Fitting a minibinder to a barstar domain

How can a small helical protein cover exposed greasy side chains while also satisfying the charges and backbone groups around them? That is the problem posed by this site on a barstar (barnase inhibitor) domain-containing protein from Segniliparus. The structures and outcomes described here are all computed predictions about the interface, not measurements.

Target sequence: MSEATREGSAFEILVGEPGHFDSSASLLAAEGNIVRFIRGHKAPTKAALLDEFAAALQFPFSFGHNWDALSDSLADLDWLGVAFGYYIVIWDADKFLAAEPEALETFVKIVQDANLTWANSQRKPFKVVLQVSQDKAEQVKAAWARVAGPIPAAAHDTGWD

Starting binder, 63 residues: SLLRLFRRLLEARSFDEFYDAYREFIAEYRRLAREGASEEDERLYQQALQMQRRWIEEEARRQ

Structure prediction before any mutation:
Amino acid sequence: MSEATREGSAFEILVGEPGHFDSSASLLAAEGNIVRFIRGHKAPTKAALLDEFAAALQFPFSFGHNWDALSDSLADLDWLGVAFGYYIVIWDADKFLAAEPEALETFVKIVQDANLTWANSQRKPFKVVLQVSQDKAEQVKAAWARVAGPIPAAAHDTGWD
Amino acid sequence: SLLRLFRRLLEARSFDEFYDAYREFIAEYRRLAREGASEEDERLYQQALQMQRRWIEEEARRQ
């Protein structure tokens, strides 16, 4: 299995309990990034995912609540202010789209497109970080790798306290 | 070295130049921190965080 580089991947995995990422999220924010959280257990379907994203990222009132609207919104986040990068942390990634797994490929493509858009236009990272407990880590890595390619460990994972 | 990367932060003349140097600085600090960063490395890191806040504030005014 080839190891994906962090620079070349739109996704990273963080193995640990949700409470462990608070320090890493604070560190990312202190370094000039915008960090937002998606509750994976509240996003089991496409419709719920769109609601979670709109709330967490404070999408404009005009958000169309569909894949195209999500794609457009992730490529343009200026209402959130100036930042050096964007990190979206999905809690309990094993539950994210678990009731609608066929939607995962479309979501992954949207995130990959956003990642390239930010890299090409302003040279900023745009990453989705998949938080998963130790006992679900291999399951999540395998499922997401089928559509996204190999998922590297989070760059700010210092053993997550 | 981390000091060389820090000097690039001080020498940056634009938001883009600062950001390029800043990304490399943060990556190098992370590498050193895994092996045990020195007090000097940590001081440079904290100064870099203060510099980036100033650069972000200035860039926001240009919007």

The target offers a hydrophobic loop at Val82 and Phe84, an acidic Glu31 on a helix, a basic loop at Arg123 and Lys124, and a polar stretch around His156. The binder faces these with its second and third helices. Each step mutates the parent sequence, meaning the best design so far, and is compared with it. Mutations are always in the binder.

Q: What does R23N, in helix 2, do to the starting design?

A: The modelled interface deteriorates sharply. Binder Arg23 lies near target Arg123, so removing a positive charge might seem helpful. Yet with the short, neutral asparagine, the binder cannot be placed reliably. The proximity of like charges is evidently an incomplete account of this position.

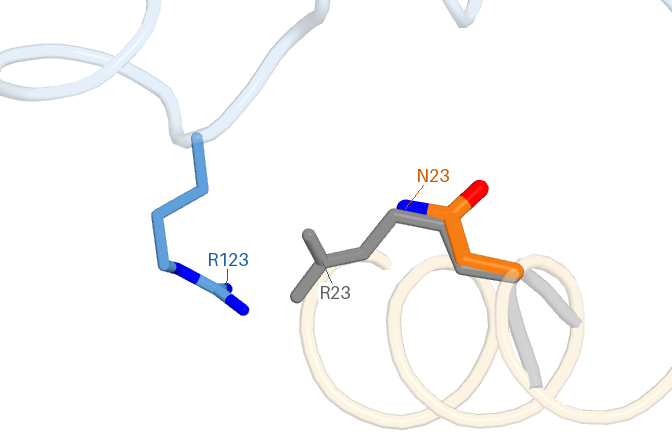
R23N laid onto the parent's pose near target Arg123, with the old side chain gray, the new one orange and target residues blue. In every panel, a dashed line is a polar contact in that particular model; the text goes by what most predictions agree on, which may be fewer bonds.

Q: What happens with Y22S in helix 2 and I56F in helix 3 together?

A: There is a large deterioration in the modelled interface, and the pose becomes uncertain. Binder Tyr22 rests against target Glu31 and Phe84 and hydrogen-bonds to the Glu31 backbone, while binder Ile56 covers target Gly32, Val82 and Phe84. Serine may leave a hole and phenylalanine may crowd the loop, but their effects cannot be separated.

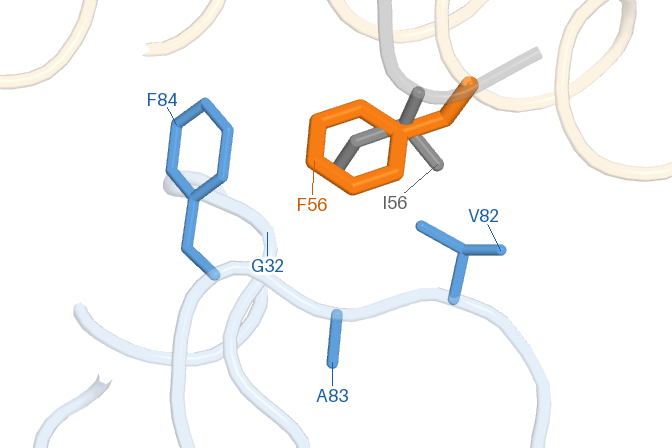
I56F with target Gly32, Val82, Ala83 and Phe84.

Q: How does R23S fare?

A: The modelled interface deteriorates. Like asparagine, serine removes the charge near target Arg123 and leaves no dependable pose. Arginine's reach may matter more than any repulsion.

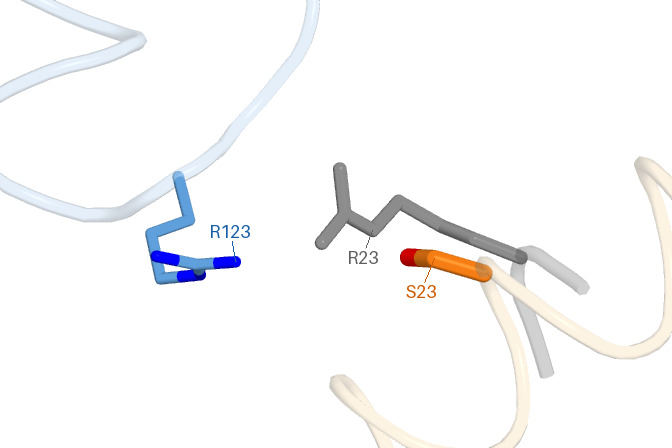
R23S beside target Arg123.

Q: What follows from R30M, further along helix 2?

A: The modelled interface deteriorates greatly. Binder Arg30 forms a salt bridge with target Glu31 and lies against Leu27 and His156. Methionine is long but uncharged, and its complex cannot be modelled with confidence. Losing the charge pair is a likely cause.

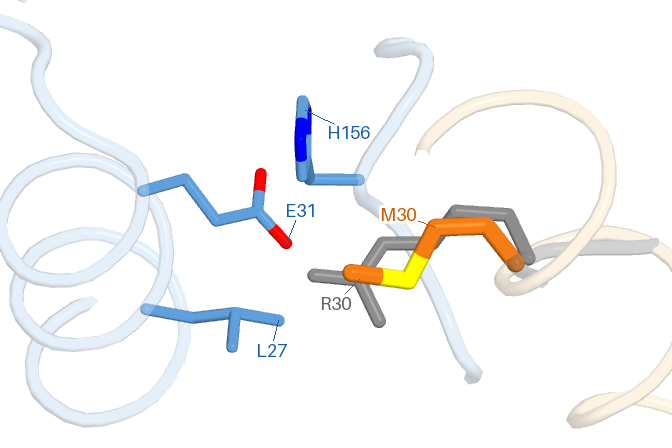
R30M laid onto the parent's pose, with target Leu27, Glu31 and His156.

Q: What about D16N, early in helix 2?

A: The modelled interface improves. Binder Asp16 only grazes target Arg123, and the similarly sized but neutral asparagine makes no lasting contact, so the contacts do not explain the gain. D16N enters the parent sequence.

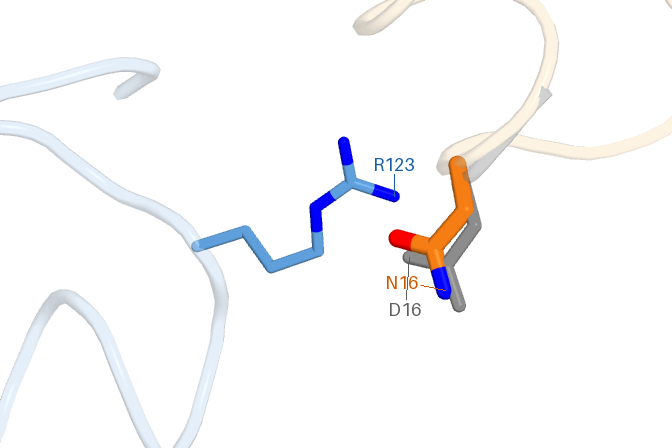
D16N near target Arg123.

Q: What does the charge reversal R30E bring?

A: It brings a deterioration of the modelled interface. The new glutamate touches and hydrogen-bonds to target His156, but the salt bridge with target Glu31 gives way to neighbouring negative charges. Taken with methionine, this suggests that position 30 needs a positive partner for Glu31.

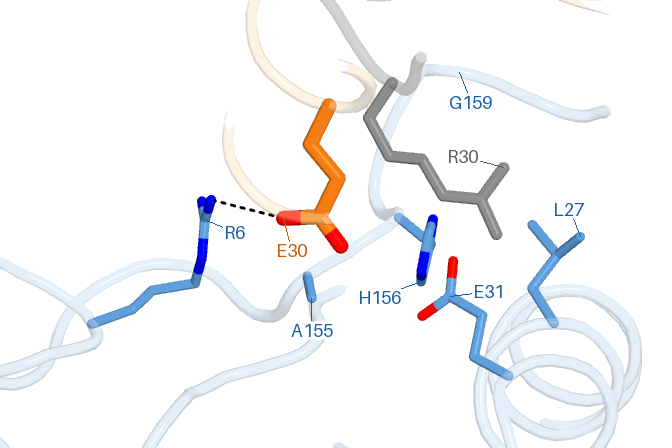
R30E with target residues including Leu27, Glu31 and His156.

Q: And E42K, a reversal in helix 3?

A: The modelled interface holds about level. Neither side chain stays in touch with the target. Elsewhere, binder Arg23 gains a hydrogen bond to the backbone of target Arg123, hinting at a use for its length. The parent sequence stays as it is.

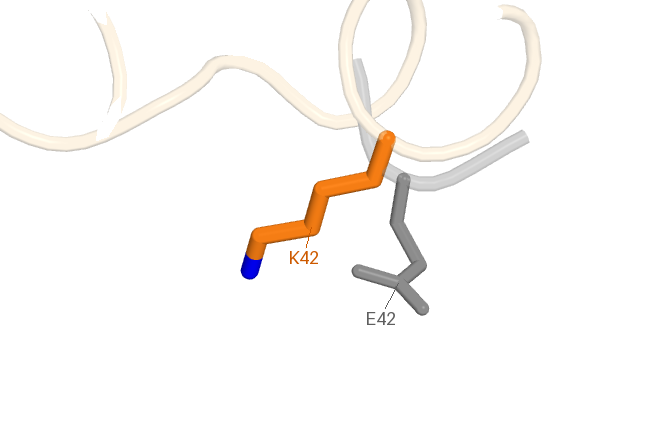
E42K, with no target residue close enough to draw.

Q: How do L49W and A60Y, both in helix 3, work out?

A: Together they make the modelled interface deteriorate severely. Binder Leu49 sits against target Glu31, and binder Ala60 just reaches target Val82. With large rings at both positions, no trustworthy pose emerges. Crowding is plausible, though either mutation could be responsible.

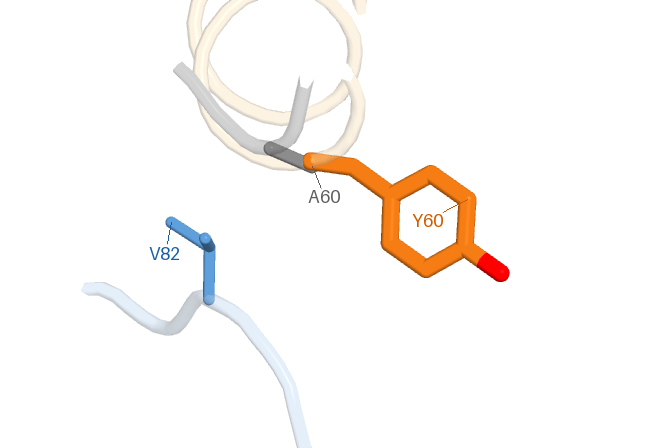
A60Y laid onto the parent's pose beside target Val82.

Q: What does A60Q do alone?

A: This mutation improves the modelled interface. Where alanine only brushes target Val82, glutamine settles against it. A longer, flexible side chain probably closes the gap while its amide can remain in water. A60Q joins D16N in the parent sequence.

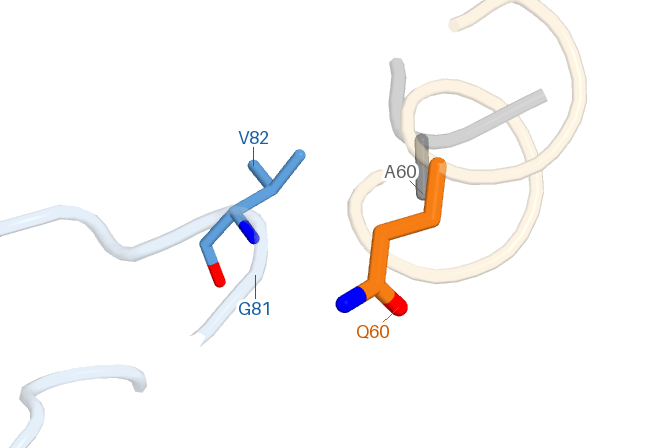
A60Q with target Gly81 and Val82.

Q: What is the effect of F15L, in helix 2?

A: The modelled interface is essentially unchanged. Phenylalanine touches target Val82 and Phe84, whereas leucine keeps only Phe84. A smaller hydrophobic side chain apparently suffices here, but offers no gain, so Phe15 remains.

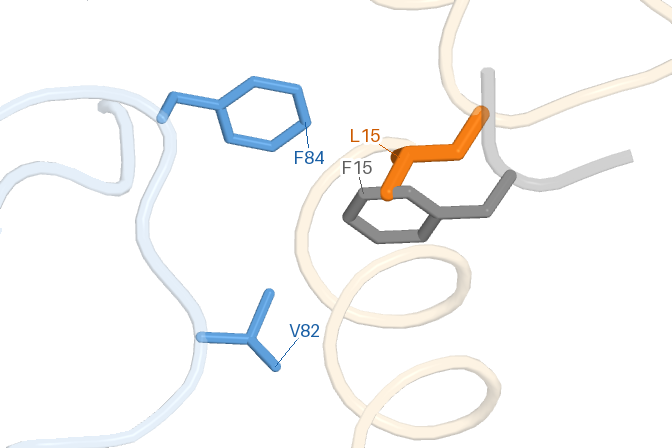
F15L with target Val82 and Phe84.

Q: Where does R23Q lead?

A: Here the modelled interface deteriorates. Glutamine removes the positive charge near target Arg123 and makes only glancing contact with target Phe84 and Pro125. All the neutral replacements tried have lost ground, so arginine seems to supply length or charge that they lack.

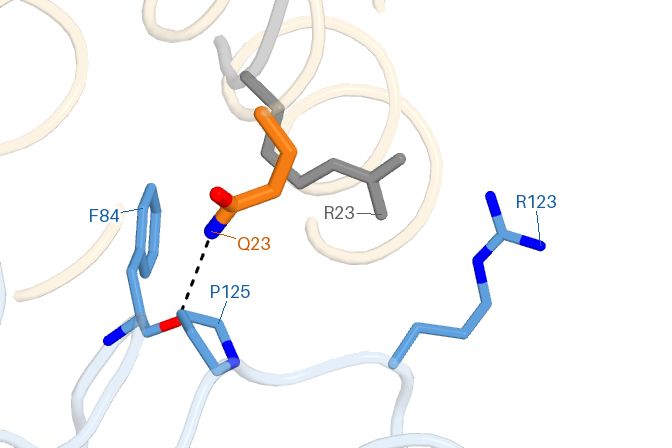
R23Q with target Phe84, Arg123 and Pro125.

Q: What comes of L32A, in helix 2?

A: The modelled interface hardly moves. Neither leucine nor alanine engages the target consistently, which fits the neutral result. The mutation is not kept.

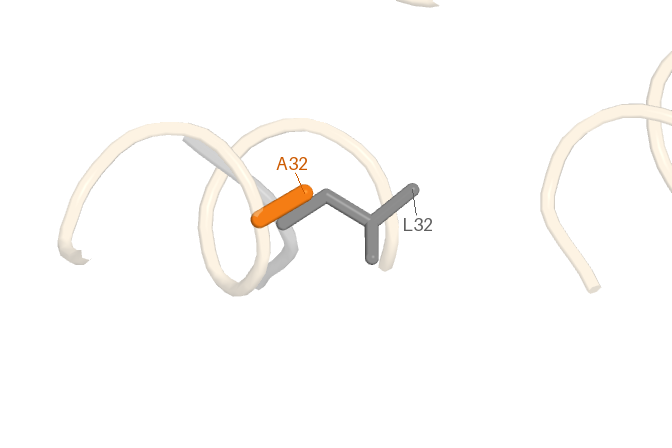
L32A, with no target residue within drawing range.

Q: What if R23Q is paired with I56L?

A: The modelled interface deteriorates markedly, more than with R23Q alone. Binder Gln23 again skims target Phe84 and Pro125. Binder Leu56 keeps isoleucine's contacts with target Val82 and Phe84 and adds Gly32 and Ala83, while binder Tyr19 comes to rest against target Arg123. These added contacts do not explain the loss, and they show that touching more of the target is no guarantee of a better design.

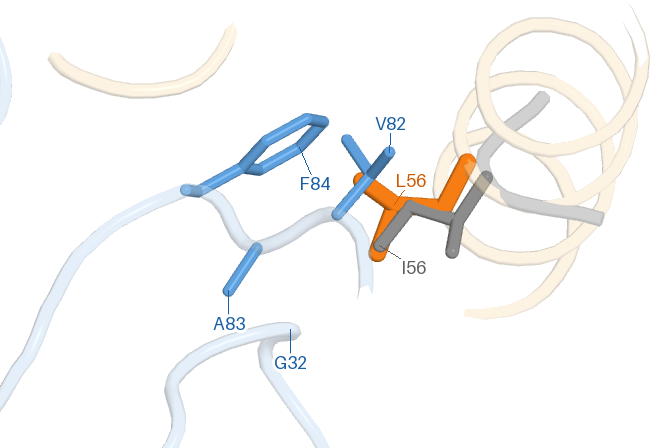
I56L with target Gly32, Val82, Ala83 and Phe84.

Q: How about R34Q, late in helix 2?

A: The modelled interface stays much the same. Arginine lightly touches target Asp157, and glutamine brushes both His156 and Asp157. Such marginal contacts probably contribute little in this parent sequence, which keeps Arg34.

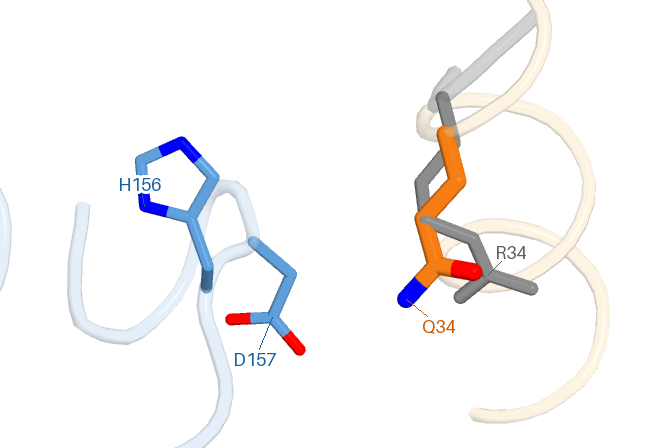
R34Q with target His156 and Asp157.

Q: What does Y19Q do in helix 2?

A: An improvement in the modelled interface follows. Tyrosine lies against target Phe84 and hydrogen-bonds to the backbones of Phe84 and Arg123. Glutamine keeps the Phe84 contact, leans on Lys124 and bonds to the Gln122 backbone instead. Binder Arg23 also loses its close like-charge approach to target Arg123. A slim, flexible amide may suit this polar loop better than a rigid ring. Y19Q is carried forward.

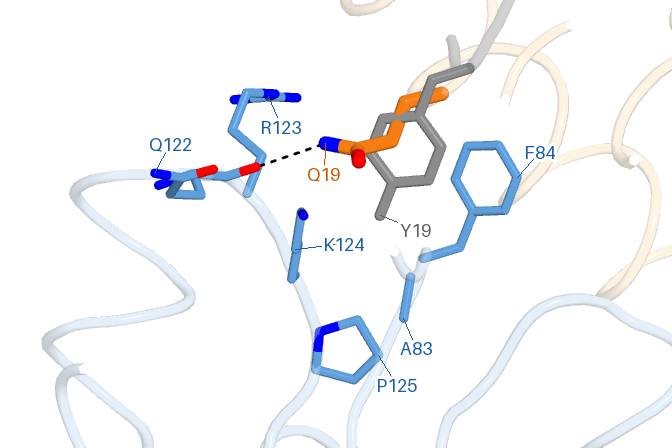
Y19Q with target residues including Phe84, Gln122, Arg123 and Lys124.

Q: What happens on shortening the side chain with Q60N?

A: The modelled interface shows no clear change. In the current parent sequence, Gln60 both touches target Val82 and hydrogen-bonds to its backbone, and asparagine does the same. Either amide seems adequate, and Gln60 stays.

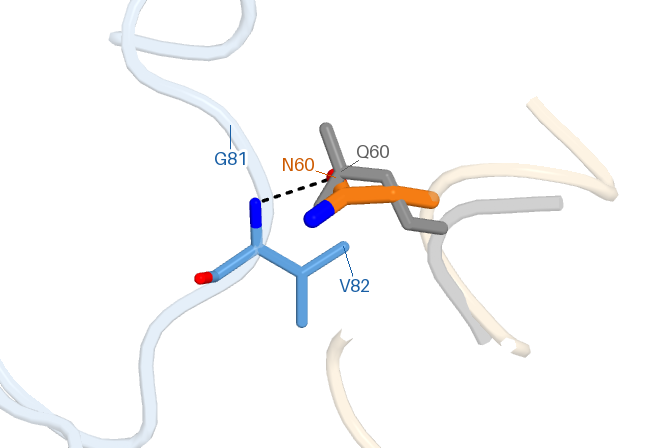
Q60N with target Gly81 and Val82.

Q: How does Y29R in helix 2 combine with I56L?

A: With this pair the modelled interface improves. Position 29 has no persistent target contact before or after. Binder Leu56 retains target Gly32, Val82 and Phe84 and adds Ala83, while binder Arg30 gains contact with target Asp157 and a hydrogen bond to its backbone. Neither mutation is tested alone, and I56L accompanied a loss earlier, so the credit belongs to the pair. Both enter the parent sequence.

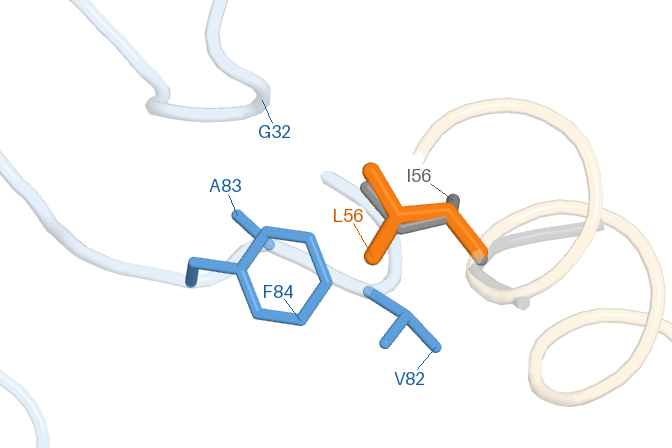
I56L among target Gly32, Val82, Ala83 and Phe84.

Q: What results from D20Q, in helix 2?

A: The modelled interface deteriorates. Binder Asp20 forms a salt bridge with target Arg123, which neutral glutamine scarcely reaches. Further away, binder Arg30 loses its hold on target Asp157, and binder Arg34 loses contact with target His156. The salt bridge may therefore help position the whole helix, and Asp20 stays.

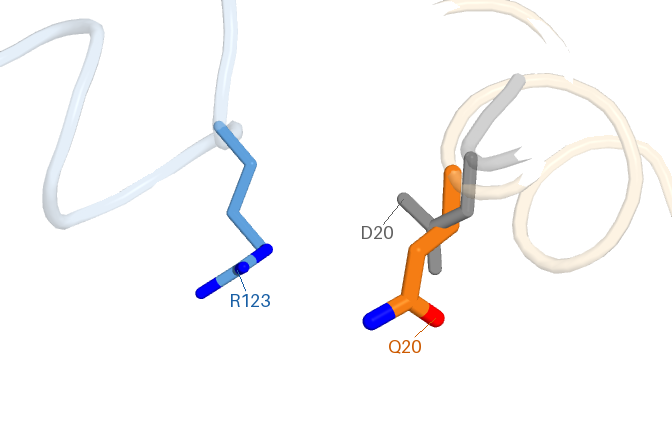
D20Q beside target Arg123.

The best design overall carries D16N, Y19Q, Y29R, I56L and A60Q. Its modelled interface is greatly improved over the start and is predicted with confidence.

Final binder: SLLRLFRRLLEARSFNEFQDAYREFIAERRRLAREGASEEDERLYQQALQMQRRWLEEEQRRQ

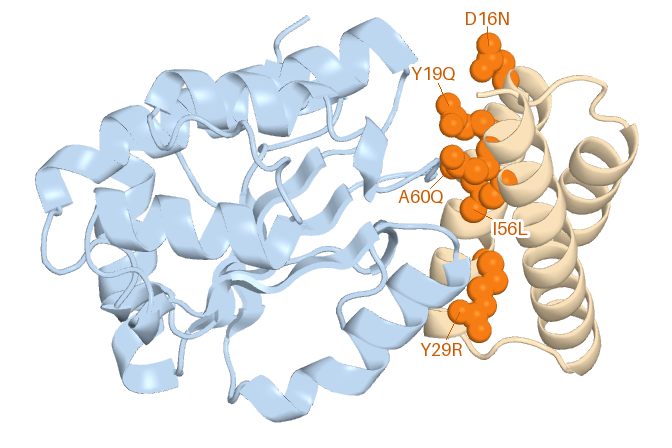
The final complex, with the target pale blue, the binder pale orange and side chains that differ from the start as orange spheres.

What does this target want from a binder? The predictions favor hydrophobic cover for target Val82 and Phe84, supplied by binder Phe15, Phe18, Tyr22 and Leu56, with leucine also tolerated at 15. Around that core they favor amides that reach the target backbone: Gln19 to Gln122, Gln52 to Ala30, and glutamine or asparagine at 60 to Val82. Target Glu31 is enclosed by binder Tyr22, Ile26, Tyr45 and Leu49, with the tyrosines providing hydrogen bonds, though these positions are not tested singly.

The predictions also favor complementary charges, with binder Arg30 facing target Glu31 and binder Asp20 facing target Arg123. They favor keeping Arg23, which in the final model bonds to the backbone of target Arg123 despite their shared charge. They disfavor removing either salt bridge, putting a shorter neutral residue at 23, combining a small residue at 22 with a ring at 56, and placing large rings at both 49 and 60.